# Changing a nanobody against a bacterial DEAD/DEAH box helicase

The target is a bacterial DEAD/DEAH box helicase, possibly just one domain of it.

Target sequence: RAAFKSVTDGKQAAILVPTTILAFQHYKTFKDRLKDFPVTVDYVNRFKSAKEKKETLQKLSEGKIDIIVGTHGLLGKEVKFKDLGIMIID

Starting nanobody, numbered sequentially like the target: EVQLVESGGGLVQAGGSLRLSCVASGIISILLAMAWYRQPPGNERDWVATIFNRRTFYADSVKGRFTVSRDNAKNTLYLQMNSLEPEDTATYYCWDILRGIWGQGTLVTVSS

Predicted starting complex, target first:
């Protein structure tokens, strides 16, 4: 499977996965593995309510999320990063 | 599939330096979140350092002596170990945090 990355000096990372379920599963796995570090992991997919999604995207734009996991919706115009450094397409 | 191979271990005198390498092979991957752990003889595996995107974190016992870095062009993670002490003797492992994959380890022995 091919992997794509875009590397800049930014501190945020985005991980695109093909399905809603994979996005949530990866989110849970990454959050657990990074729980002892000052690293904030969150997700965006259709399982979140409109309110939850808005709150998550607000945090993302403020730089409060270090890793965001989601589906192709992360490429939408409403998604704004404060300091995107890397994007992984899985 | 992704495989991680550590190298650079060996016997070194106290006060000396070593640089460990961890090469990701099989499938070229982005080393977004990687860590070094070590397992002293007869003990549990201890966290040493983490590199996450562009941020680095170190265990107190190695802070100021060890530096983690990476070379994305070579798909390689490094651990520069300076001012080595006998207590640093261990098998050192790299770990791909996002994929949950461990390397096979490289032995570092620091003699007094």
């Amino acid at each position: 499977r091919a992997a794509f990355k875009s590397v800049t000096d930014g501190k945020q990372a985005a991980i695109l996965v093909p399905t809603t379920i994979l996005a949530f599963q990866h989110y849970k796995t990454f959050k657990d593995r990074l729980k002892d570090f000052p690293v904030t992991v969150d997700y965006v997919n259709r399982f979140k309510s409109a309110k939850e999604k808005k709150e998550t995207l607000q945090k993302l734009s403020e730089g409060k999320i270090d890793i965001i996991v989601g589906t192709h919706g992360l490429l939408g115009k409403e998604v704004k990063f404060k300091d995107l450094g890397i994007m992984i397409i899985d | 599939e992704v495989q991680l191979v550590e190298s650079g271990g060996g016997l070194v005198q106290a006060g000396g330096s070593l640089r460990l390498s961890c090469v990701a092979s099989g499938i070229i991957s982005i080393l977004l979140a990687m860590a070094w752990y070590r397992q002293p003889p007869g003990n549990e595996r201890d966290w040493v350092a983490t590199i996450f995107n562009r941020r680095t974190f170190y265990a107190d016992s190695v802070k100021g002596r060890f530096t983690v870095s990476r070379d994305n062009a070579k798909n390689t993670l490094y651990l520069q170990m300076n001012s080595l002490e006998p207590e640093d003797t261990a098998t050192y492992y790299c770990w791909d945090i996002l994929r949950g994959i461990w390397g096979q380890g490289t032995l570092v022995t620091v003699s007094s």

All structures here are modeled, so read every effect on binding as a prediction, not a measurement.

## Mutant 1: I30S + L98T

The binder's I30, in CDR1, rests against target K5, I86 and I88. Its L98, in CDR3, touches target F30 and makes a backbone hydrogen bond to R33. In this binder, I30S + L98T sharply reduces predicted binding. No reliable pose emerges, but smaller polar side chains probably cover these greasy surfaces poorly. The starting design remains the running best.

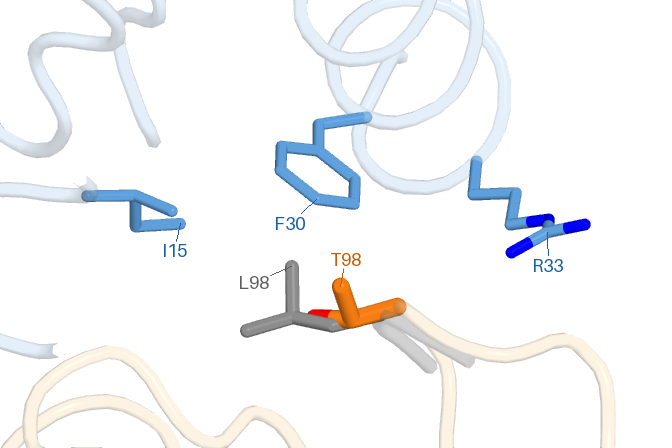
L98T, overlaid on the earlier pose near target I15, F30 and R33, with the old side chain gray, the new one orange and target residues blue. The close-ups each come from a single predicted structure, whose polar contacts are dashed; a bond that most other predictions lack is treated as absent in the text.

## Mutant 2: T50V + R54Y + F57Y

In CDR2, T50 meets target F37, R54 forms a salt bridge with target D9, and F57 lies against target F37 and P38. With T50V + R54Y + F57Y in place, modeled binding is weaker than for the running best. The pose is uncertain, leaving the lost charge and the altered packing as inseparable suspects.

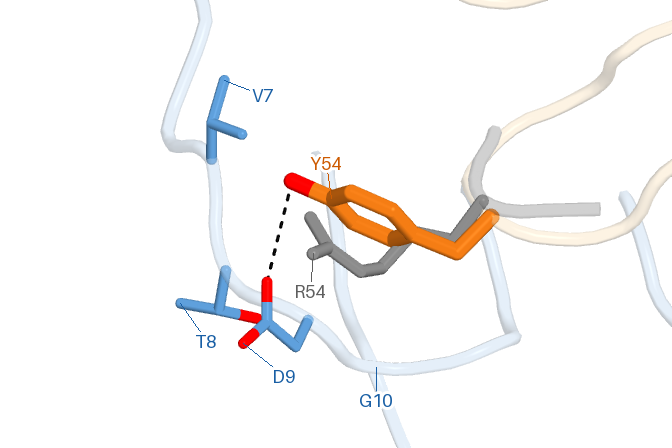
R54Y beside target V7, T8, D9 and G10.

## Mutant 3: N53E + R54N

The binder's N53 hydrogen-bonds to the backbone of target G10 and K11, while R54 pairs with D9. N53E + R54N leaves the predicted hold much looser. There is no trustworthy pose, though replacing a positive charge with a neighboring negative one could invite repulsion from target D9 and D66.

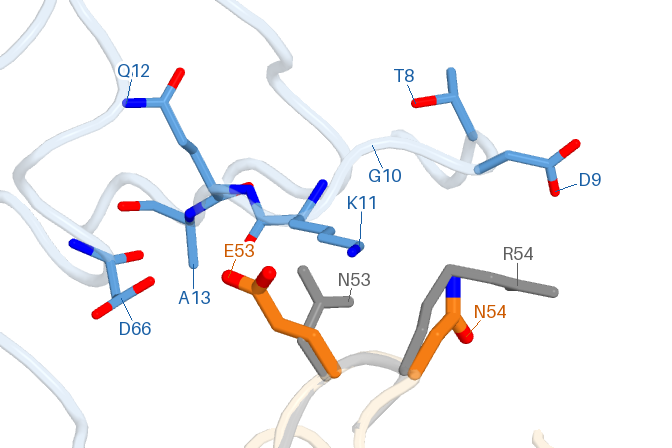
N53E + R54N, overlaid on the earlier pose near target D9, G10, K11 and D66.

## Mutant 4: I30W + L32D

In CDR1, I30 contacts target K5, I86 and I88, and L32 contacts target A13 and I88. In the presence of I30W + L32D, computed binding appears greatly diminished. The model cannot place the binder confidently. Aspartate would shed water against nonpolar strand residues without gaining a charged partner, and tryptophan may crowd the site.

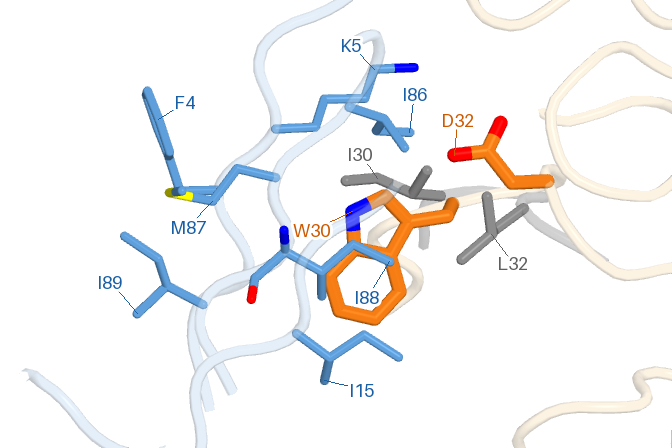
I30W + L32D, overlaid on the earlier pose near target K5, I86 and I88.

## Mutant 5: I27V + L98G

CDR1's I27 only grazes target R1, whereas L98 sits against F30 on a target helix. Once I27V + L98G is made, the predicted interaction is undermined. No dependable pose results. Glycine is the likelier cause, since it removes the side chain covering F30 and loosens the loop.

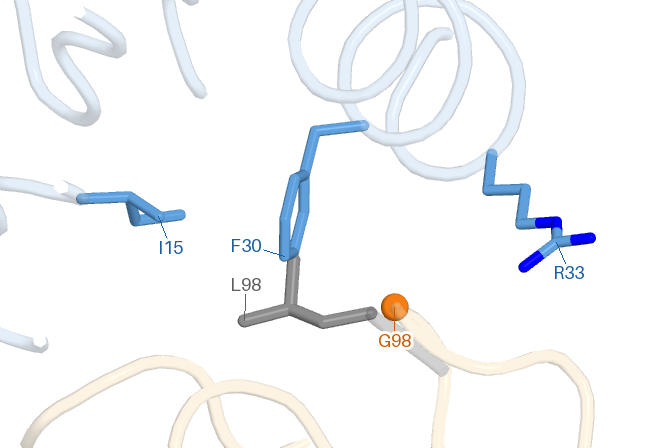
L98G beside target I15, F30 and R33.

## Mutant 6: I27P + W95R + I97F

I27 brushes target R1. In CDR3, W95 lies against target R33, and I97 touches R33 and L34 while hydrogen-bonding to R33 through its backbone. In this binder, I27P + W95R + I97F strongly reduces modeled binding. The pose is unresolved. Arginine may repel target R33, although proline or the bulkier phenylalanine could also distort the loops.

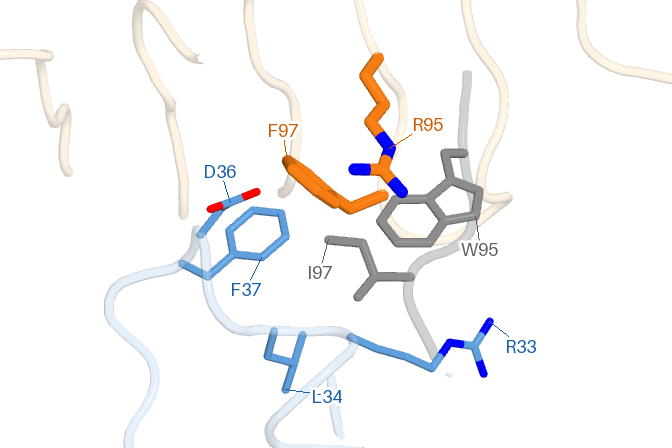
W95R + I97F beside target R33, L34, D36 and F37.

## Mutant 7: I27W + N53T

I27 is marginal at target R1, and N53 bonds to the target backbone at G10 and K11. With I27W + N53T in place, predicted binding is about the same as for the running best, which stays unchanged. W27 finds no steady partner, T53 keeps only the K11 bond, and binder I30 loses target K5. The G10 bond therefore seems dispensable.

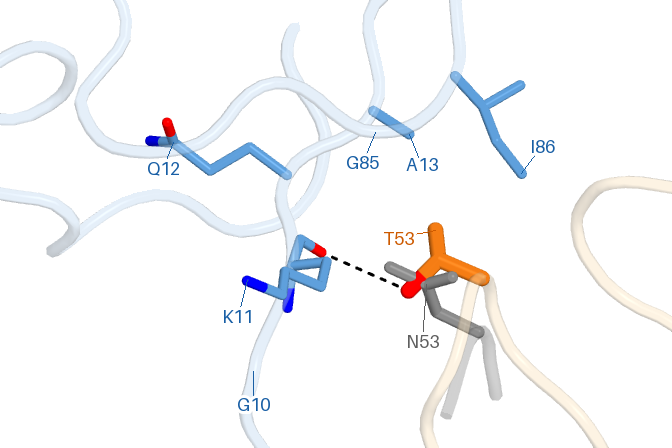
N53T beside target G10, K11 and Q12.

## Mutant 8: F57I + I97L

The binder's F57 covers target F37 and P38, and its I97 meets target R33 and L34. F57I + I97L leaves the computed hold far looser. Without a credible pose, contacts cannot explain this. Both changes stay hydrophobic, so shape probably matters at one or both positions.

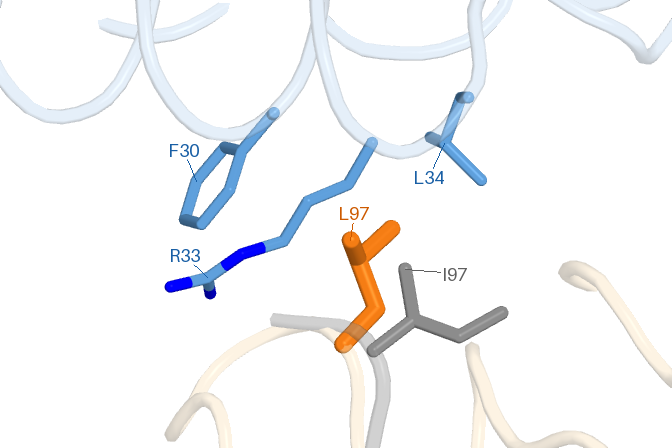
I97L, overlaid on the earlier pose near target F30, R33 and L34.

## Mutant 9: L32F + N53I + R54T

L32 touches target A13 and I88, N53 bonds to the target backbone at G10 and K11, and R54 pairs with target D9. In the presence of L32F + N53I + R54T, predicted binding appears enhanced, and this becomes the running best.

F32 keeps both contacts and adds target I86. I53 rests on target K11 and Q12, while T54 merely skims the D9 loop. Broader nonpolar packing seems to outweigh the lost polar bonds, which lie on loops and may be exposed to competing water. No single change can be credited.

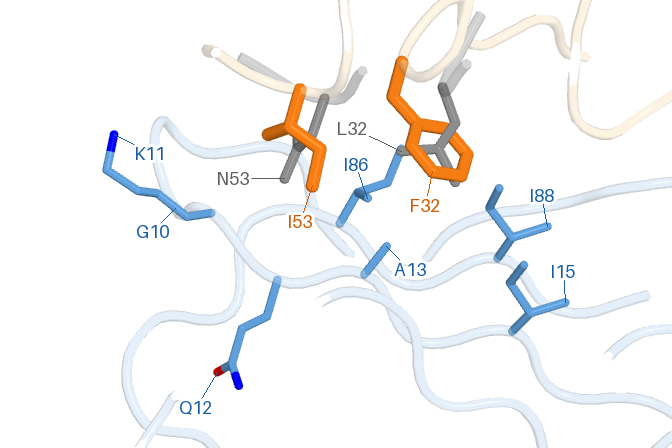
L32F + N53I beside target K11, Q12, A13, I86 and I88.

## Mutant 10: I30T + L98W

In the running best, I30 touches target I86, and L98 meets target F30 and R33. Once I30T + L98W is made, the modeled interaction is preserved, and neither change is kept. T30 contacts target I88 instead. W98 retains the R33 backbone bond and spreads across target I15, H26, F30 and I88, while binder F32 gains target F30. The extra contact brings no net benefit, perhaps because threonine offsets it.

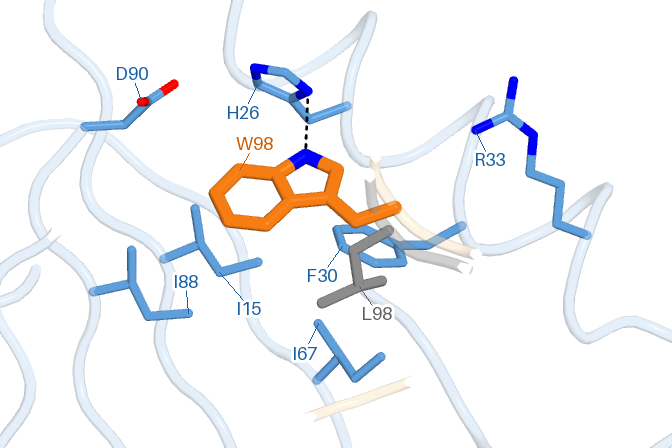
L98W beside target I15, H26, F30, R33 and I88.

## Mutant 11: I30F + W95F + I97T

I30 meets target I86, W95 meets target R33, and I97 touches target L34 and R33, with a backbone bond to the latter. In this binder, I30F + W95F + I97T reduces predicted binding. F30 of the binder reaches target K5 and I88, but F95 has no stable contact and T97 keeps only its packing on R33. A poorer grip on the helix is the likely cost.

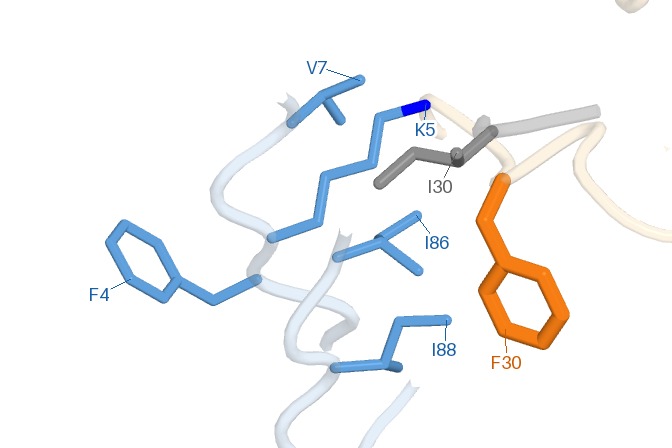
I30F beside target K5, I86 and I88.

## Mutant 12: R55K + L98R + G100E

CDR2's R55 forms a salt bridge with target D66 and bonds to the P38 backbone. In CDR3, L98 meets target F30 and R33, and G100 grazes R33. With R55K + L98R + G100E in place, computed binding is much weaker. No pose is dependable. Lysine offers fewer hydrogen bonds than arginine, and R98 would bring positive charge near target R33.

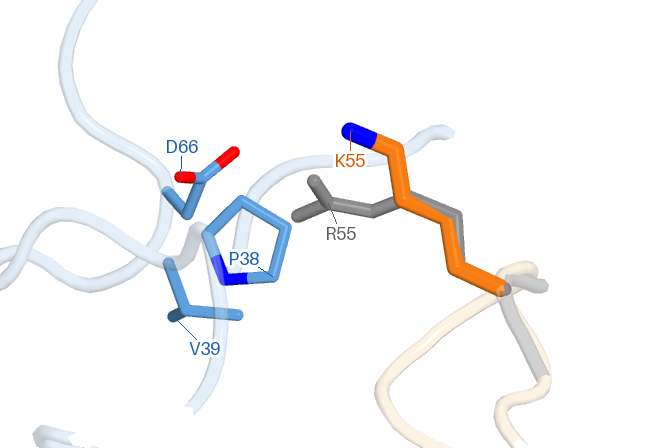
R55K, overlaid on the earlier pose near target P38, V39 and D66.

## Mutant 13: A33L + L98D

CDR1's A33 has no steady target contact, while L98 touches target F30 and bonds to R33 through its backbone. A33L + L98D leaves the predicted hold far tighter, making this the running best.

L33 reaches target L34. D98 keeps both of leucine's interactions and adds a salt bridge to target R1. The pose also shifts: framework Y37 hydrogen-bonds to target D36, W47 settles against D36, and binder F52 gains target A13. Binder R55 loses its P38 bond, and F57 leaves target F37. Added packing, charge pairing and reseating could all contribute.

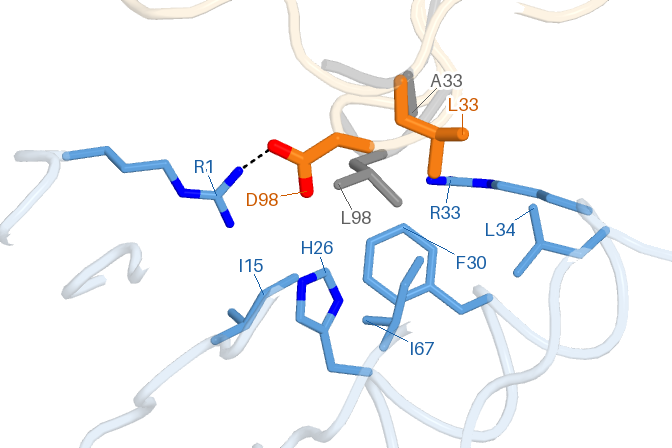
A33L + L98D beside target R1, F30, R33 and L34.

## Mutant 14: T50L + T54Y + R55I

T50 touches target F37, and T54 skims target T8 to G10. R55 now lies along target K11, bonds to its backbone and pairs with D66. In the presence of T50L + T54Y + R55I, modeled binding appears severely diminished. The pose is uncertain, but isoleucine cannot make arginine's polar bonds, and the larger neighbors may not fit.

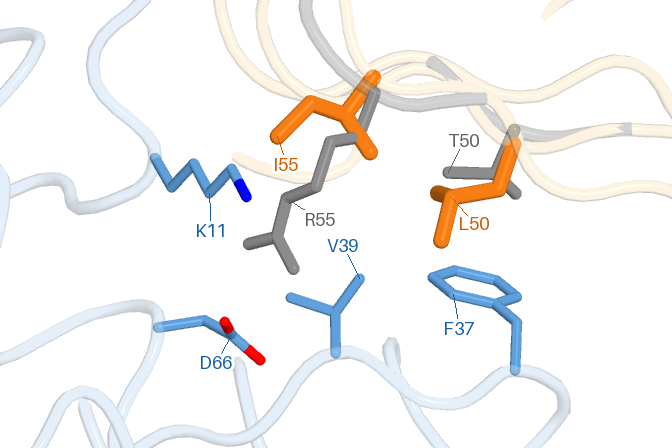
T50L + R55I, overlaid on the earlier pose near target K11, F37 and D66.

## Mutant 15: F32L + I53G

The binder's F32 covers target A13, I86 and I88, and its I53 covers target K11, Q12 and I86. Once F32L + I53G is made, the predicted interaction is badly undermined. No convincing pose remains. Both side chains shrink, probably stripping cover from the same patch around I86.

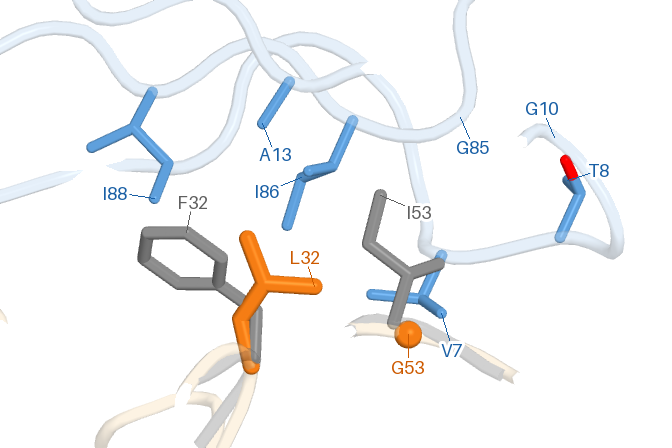
F32L + I53G, overlaid on the earlier pose near target A13, I86 and I88.

## Mutant 16: F32S + L33D + R55W

F32 rests on the target's strands, L33 on target L34, and R55 engages target K11 and D66. In this binder, F32S + L33D + R55W greatly reduces computed binding. The model gives no firm pose. Two nonpolar contacts turn polar and a salt bridge becomes impossible, any of which might be enough.

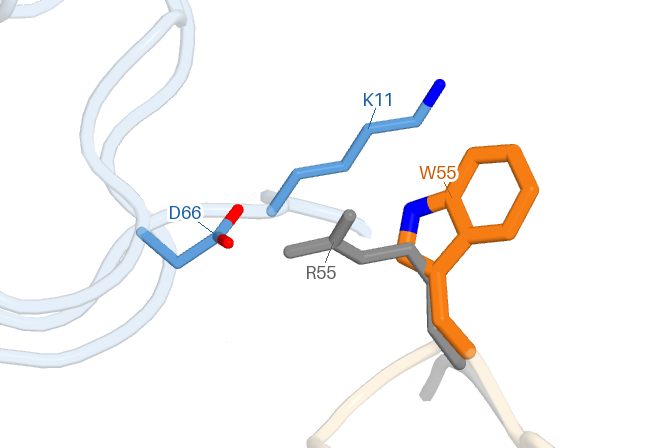
R55W, overlaid on the earlier pose near target K11 and D66.

## Mutant 17: F32L + R55K

F32 again starts against target A13, I86 and I88, and R55 against target K11 and D66. With F32L + R55K in place, predicted binding is far weaker, and the pose is unreliable. Leucine served in the starting design but may underfill this arrangement, while lysine may fail to span both of arginine's partners.

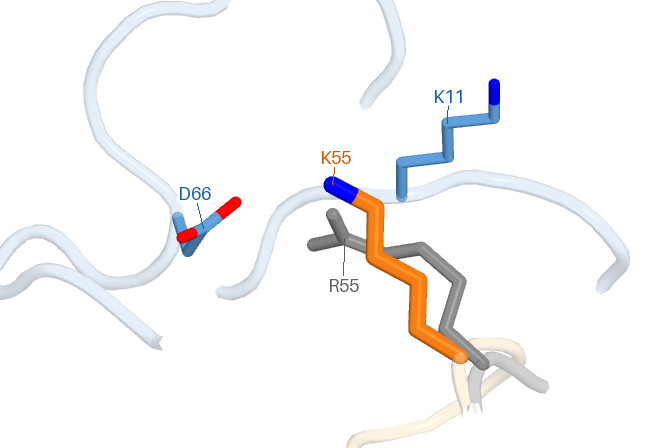
R55K, overlaid on the earlier pose near target K11 and D66.

## Mutant 18: R55K + F57L + D98V

R55 engages target K11 and D66, F57 touches target P38 and V39, and D98 meets target R1, F30 and R33. R55K + F57L + D98V leaves the modeled hold much looser.

K55 has no lasting contact, L57 keeps only P38, and V98 retains F30 and R33 but loses the R1 salt bridge. The framework also releases target D36, and F52 loses target A13. Losing both salt bridges plausibly unsettles the pose, and lysine's positive charge evidently does not secure D66 here.

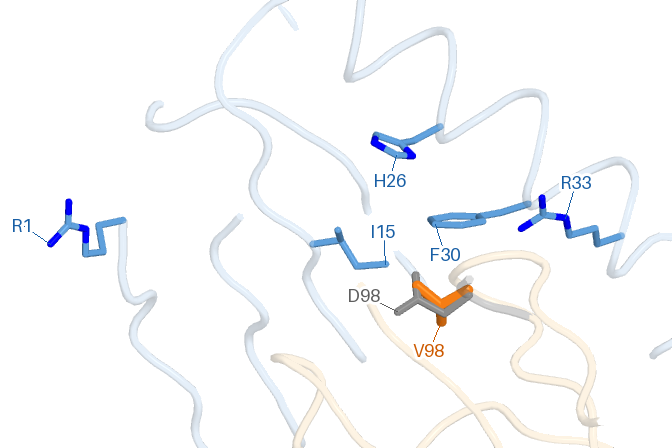
D98V beside target R1, F30 and R33.

## Mutant 19: T50W + R99W + G100D

T50 touches target F37, while CDR3's R99 and G100 only brush target R33. In the presence of T50W + R99W + G100D, predicted binding appears greatly diminished.

W50 reaches target L34 and F37, W99 meets R1, and D100 forms a salt bridge with R33. However, the framework loses target D36, and binder F57 loses target V39. Tryptophan at position 50 may wedge the surfaces apart, costing more than the new contacts repay.

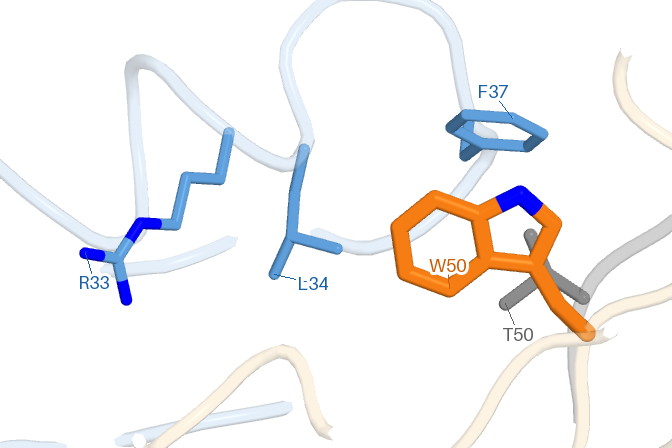
T50W beside target R33, L34 and F37.

## What this target wants from a binder

The overall best is mutant 13, carrying L32F + A33L + N53I + R54T + L98D. Its predicted binding is far better than the starting design's, and its modeled interface is moderately confident.

Final sequence: EVQLVESGGGLVQAGGSLRLSCVASGIISILFLMAWYRQPPGNERDWVATIFITRTFYADSVKGRFTVSRDNAKNTLYLQMNSLEPEDTATYYCWDIDRGIWGQGTLVTVSS

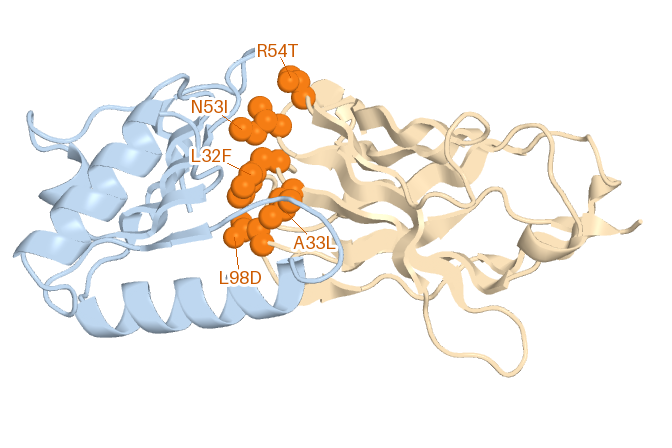
The final complex, with the target pale blue, the binder pale orange and the changed side chains as orange spheres.

The predictions favor nonpolar cover over the target's A13, I86 and I88, supplied by binder F32 with I30 and I53 alongside. Binder F52 and F57, together with T50 and W47, cover the neighboring surface around target F37, P38, V39 and I67. At the helix, they favor binder L33 against target L34, and W95 and I97 against R33.

The favored polar contacts are specific: binder R55 with target D66 and K11, D98 with target R1, Y37 with target D36, and CDR3 backbone bonds to R33. A salt bridge to target D9 appears unnecessary.

The predictions argue against small or polar residues at binder position 32, extra bulk at 50, and replacing R55, W95, I97 or F57, even with similar residues. Because every mutant combines changes, these preferences remain inferences, and added contacts seem useful only when the rest of the interface stays seated.